Mutating a minibinder against a Corynebacterium AMIN-like domain protein

Target, an AMIN-like domain-containing (lipo)protein from Corynebacterium: MIPIGMIVGNYDDYDQVTINFAGTNTPEWTAEYIDNPTQQGSGRPIKYDGDHALNLYIKNVAMPFEVGRDDPNLSPVPGIGSAVSEVRSGGTFEGQAQFVIGLKDSKHPYKVHTEQNPTRLIIDVQH

Starting binder: SEREALLELVRQNPSAARALILAFYERNPAAAVEIMRRADDVVFEVLDPDTGAVTVYPHPTEAQFREIAEAYRRDPSLVKLVRQ

All structures and binding effects here are predictions from computer-built interfaces, not measurements.

Step 1. Binder His59, a loop residue that grazes target Lys107, is mutated to Gln. The predicted verdict on binding: improved. Gln59 makes no lasting target contact, and two interactions disappear: binder Asp40's salt bridge to Lys107 and binder Gln84's hydrogen bond to target Tyr110. These contacts do not explain the gain. The variant becomes the baseline.

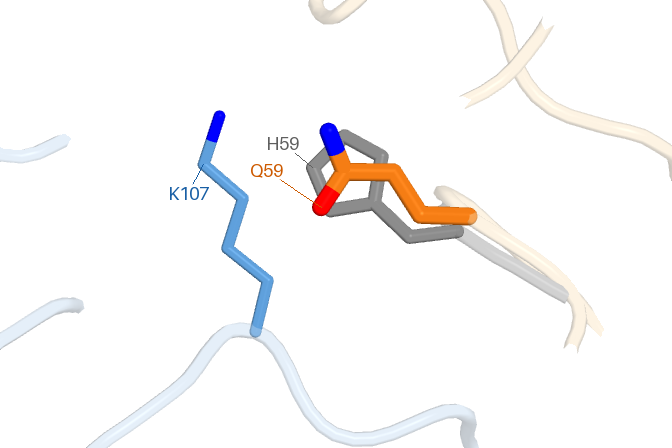
His59 to Gln near target Lys107, with the old side chain gray, the new one orange and target residues blue. The close-ups each come from a single predicted structure, whose polar contacts are dashed; the discussion ignores those that don't recur across predictions.

Step 2. Binder Arg3, in the first helix and without steady target contact, becomes Gln. The model says this weakens the interface. Gln3 is no more engaged, while binder Gln84 loses its packing against target Tyr33. The effect may be indirect, through the binder's charge or fold. The baseline stays.

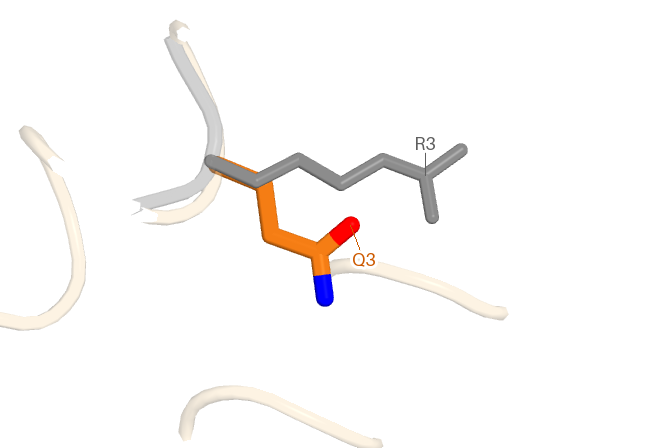
Arg3 to Gln, with the old binder laid onto the new pose and no target residue close enough to draw.

Step 3. Binder Thr55, on the second strand, rests against target Lys111. Once it is mutated to Tyr, the predicted interaction remains about as strong. Tyr55 keeps the packing and adds a hydrogen bond to Lys111. Binder Asp40 gains a backbone hydrogen bond to target Lys107, but binder Tyr57 leaves target Pro109. Gains and losses may cancel, and Thr55 is retained.

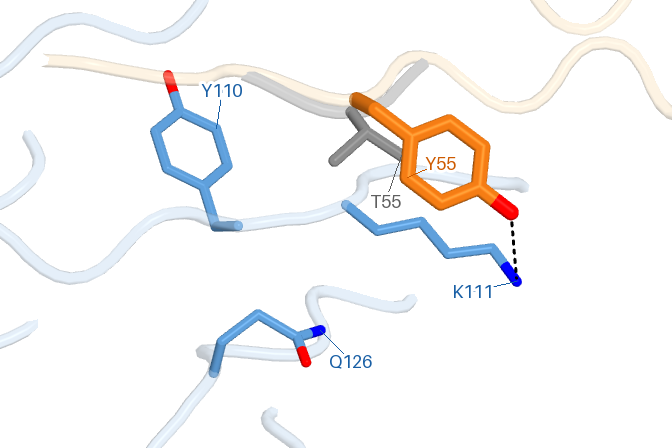
Thr55 to Tyr, with target Tyr110, Lys111 and Gln126.

Step 4. Binder Tyr57, on the same strand, lies against target Pro109. For the Tyr57 to His variant, predicted binding strength shrinks sharply. The model cannot place this binder reliably, so its contacts are unknown. Aromatic rings stack well on proline, and the smaller, more polar His may be a poor substitute. Tyr57 stays.

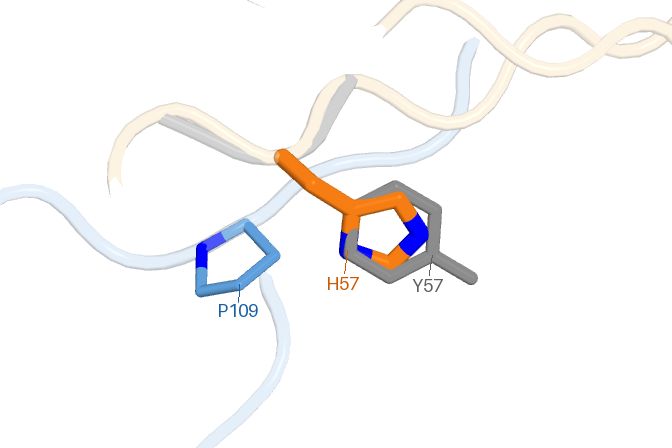
Tyr57 to His near target Pro109, with the variant laid onto the earlier design's pose.

Step 5. Binder Asp40, in a loop that now only brushes target Lys107, becomes Glu. The computed verdict on binding: worsened. Glu40 keeps the negative charge and adds length, yet its contact with Lys107 is just as marginal. The contacts leave the loss unexplained, and the baseline keeps Asp40.

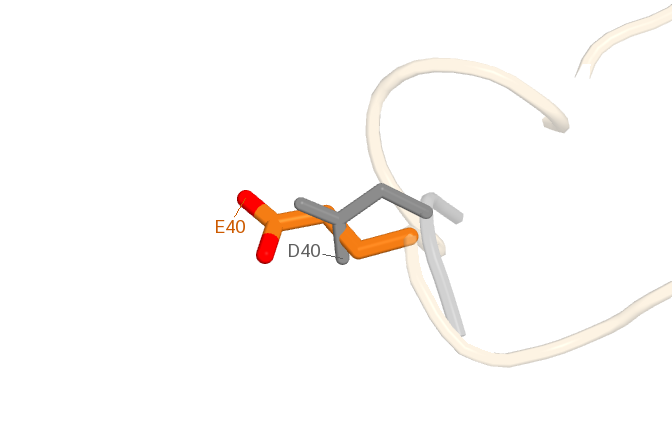
Asp40 to Glu, with no target residue close enough to draw.

Step 6. Binder Val56, on the second strand, nestles against target Tyr110 and shares a backbone hydrogen bond with it. The model says Val56 to Leu greatly weakens the interface, and no trustworthy bound arrangement emerges. Val branches at its beta carbon, which favors strands; the longer Leu may fit this strand pairing less well. The mutation is dropped.

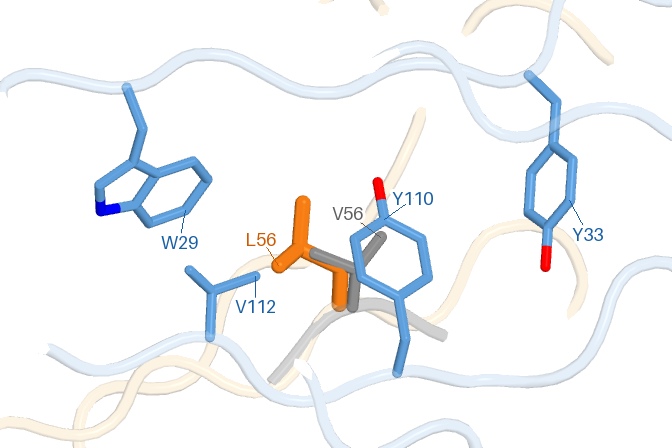
Val56 to Leu, with target Trp29, Tyr33, Tyr110 and Val112.

Step 7. Binder Thr55 still rests against target Lys111. Once Thr55 to Val is made, the predicted interaction is strengthened. Val55 touches the same residue, with a methyl replacing the hydroxyl. Lysine's stem is hydrocarbon, so a nonpolar partner with Thr's branched shape probably suits it better. Val55 joins Gln59 in the baseline.

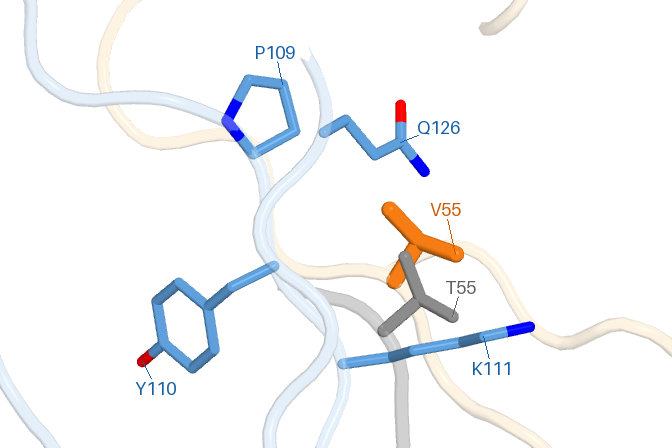
Thr55 to Val, with target Pro109, Tyr110, Lys111 and Gln126.

Step 8. Binder Asp48 sits on the first strand and has no persistent target contact. For the Asp48 to Glu variant, the expected strength of binding grows. Glu48 forms a salt bridge with target Lys111, probably because one extra methylene brings its carboxylate within reach of the lysine's positive tip. Glu48 is carried forward.

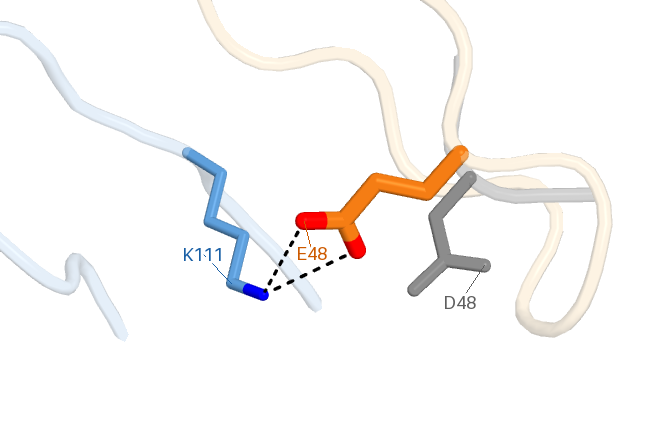
Asp48 to Glu, with target Lys111.

Step 9. Binder Ala53, on the second strand and in only faint contact with target Lys111, becomes Met. The predicted verdict on binding: improved. Met53 lies against both Lys111 and target His113. Its long, flexible, nonpolar side chain likely covers surface that Ala cannot reach. Met53 enters the baseline.

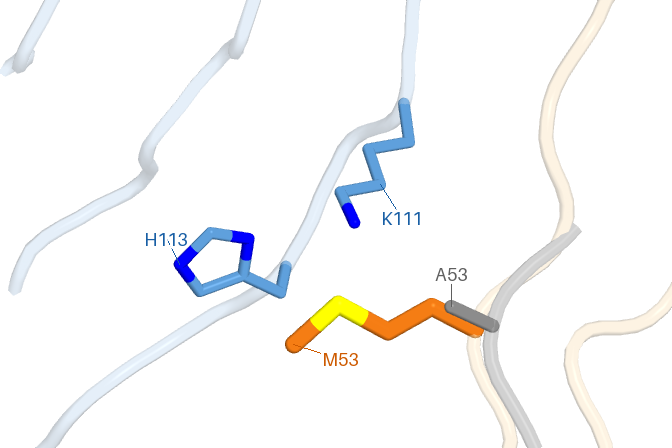
Ala53 to Met, with target Lys111 and His113.

Step 10. Binder Val55, which leans on target Lys111, is mutated to Ser. The model says this weakens the interface severely. Ser55 still touches Lys111, but the binder loses Glu48's salt bridge, Tyr57's contact with target Pro109 and Gln59's with target Lys107. Meanwhile, binder Val43 meets target Tyr33, and binder Val54 gains packing with target Trp29 and a backbone hydrogen bond with target Val112. This suggests that the small, unbranched Ser lets the binder shift to a poorer position. Val55 stays.

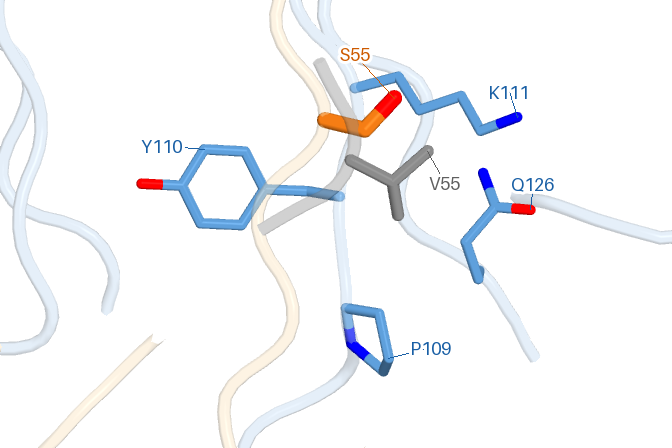
Val55 to Ser, with target Pro109, Tyr110, Lys111 and Gln126.

Step 11. Binder Val56, still packed and backbone-bonded to target Tyr110, is mutated to Leu again, now alongside Val55, Glu48 and Met53. Once this mutation is made, the predicted interaction is badly undermined. Leu56 keeps both contacts with Tyr110, so they alone cannot explain the drop. As in step 6, side-chain shape or strand preference is a plausible cause. The baseline is unchanged.

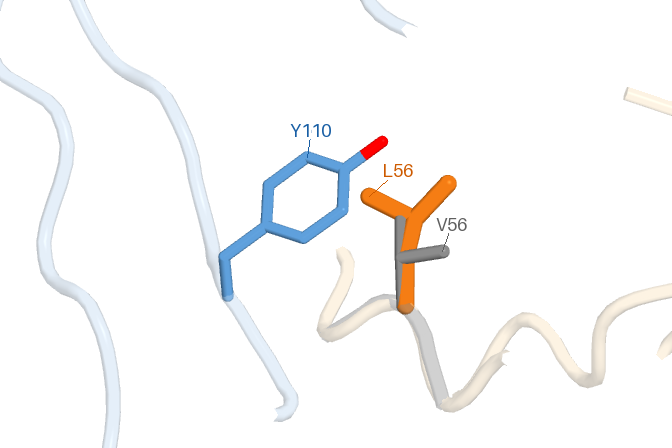
Val56 to Leu, with target Tyr110.

Step 12. Binder Gln59, which by now rests against target Lys107, is returned to His. For this variant, predicted binding strength shrinks. His59 also contacts Lys107, and binder Asp40 regains its salt bridge to that lysine. As in step 1, the design with this bridge fares worse, so an added contact is no guarantee of a better design. Why Gln is preferred remains unclear, but it is kept.

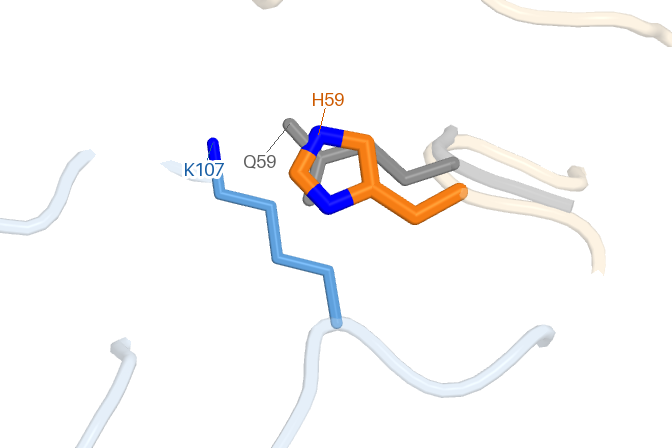
Gln59 to His, with target Lys107.

Step 13. Binder Glu48, the salt-bridge partner of target Lys111, is returned to Asp. The modelled verdict on binding: much worsened. Asp48 has no stable contact with the target. Since both residues carry the same charge, this supports the inference from step 8 that reach matters. Glu48 remains.

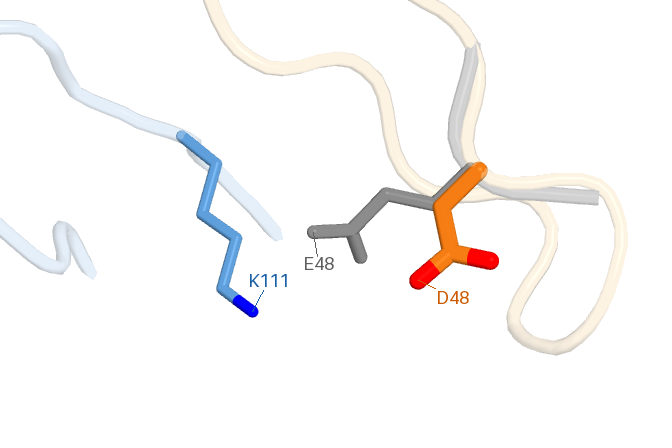
Glu48 to Asp, with target Lys111.

Step 14. Binder Val55, against target Lys111, becomes Phe. The model says this greatly weakens the interface. Phe55 spreads across target Pro109, Tyr110, Lys111 and Gln126, but its bulk may disturb the fit of the strands. Tyr was roughly neutral in step 3, though it replaced the less favorable Thr in an earlier baseline and offered a hydrogen bond that Phe cannot. Val55 is retained.

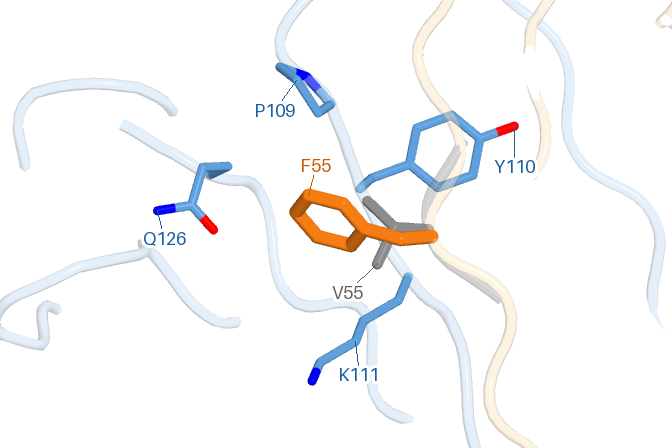
Val55 to Phe, with target Pro109, Tyr110, Lys111 and Gln126.

Step 15. Binder Gln64, in the fourth helix, touches target Pro109. Once Gln64 to Thr is made, the predicted interaction is undermined. Thr64 loses steady contact with the target, probably because it is too short to reach the proline; its branching is also less suited to a helix. The baseline keeps Gln64.

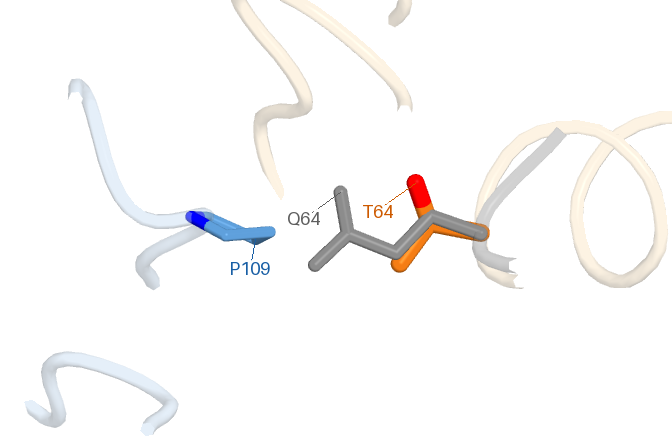
Gln64 to Thr, with target Pro109.

Step 16. Binder Asp40 still only skims target Lys107. For the Asp40 to Val variant, computed binding strength shrinks. Val40 makes similarly slight contact. Charge loss alone cannot explain both results here, since Glu also fared worse; Asp may instead suit the shape of this loop. Asp40 stays.

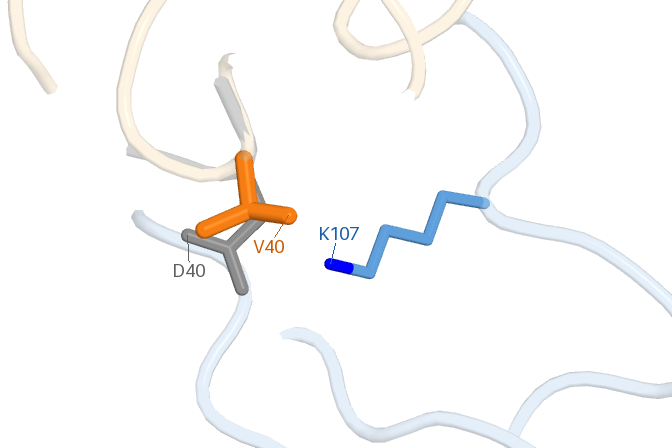
Asp40 to Val, with target Lys107.

The best design is the baseline reached in step 9, combining His59 to Gln, Thr55 to Val, Asp48 to Glu and Ala53 to Met. It is predicted to bind far better than the starting binder, with a confidently modelled interface.

Final binder: SEREALLELVRQNPSAARALILAFYERNPAAAVEIMRRADDVVFEVLEPDTGMVVVYPQPTEAQFREIAEAYRRDPSLVKLVRQ

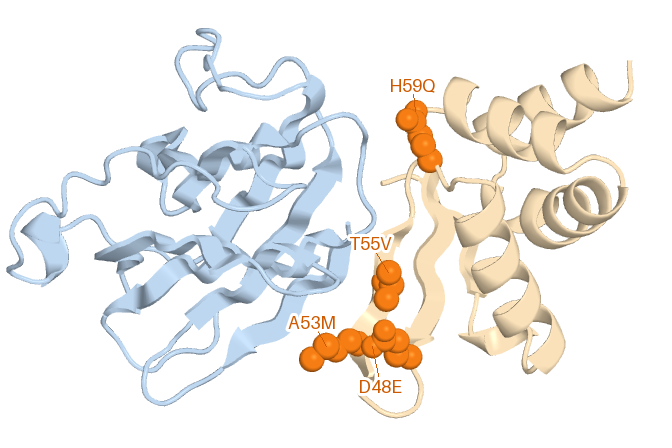
The whole final complex, with the target pale blue, the binder pale orange and the side chains that differ from the start as orange spheres.

For this target, the predictions favor a binder strand laid along the stretch from Lys107 to His113. Binder position 56 pairs its backbone with target Tyr110 and prefers beta-branched Val. Target Lys111 is best met by three binder residues: Glu48, long enough for a salt bridge; compact, nonpolar Val55; and Met53, which also reaches target His113. Target Pro109 favors the aromatic ring of binder Tyr57 and the reach of binder Gln64, while Gln is preferred at binder position 59, beside target Lys107. Binder Pro58 contacts target Tyr33 and Lys107, and binder Gln84 contacts target Glu32 and the Tyr33 backbone, though neither binder position was varied.

The predictions argue most strongly against Asp at binder position 48, Ser or Phe at 55, Leu at 56 and His at 57. They also disfavor His at 59 and Thr at 64, and they favor keeping binder Arg3 and Asp40 despite little or no direct contact with the target.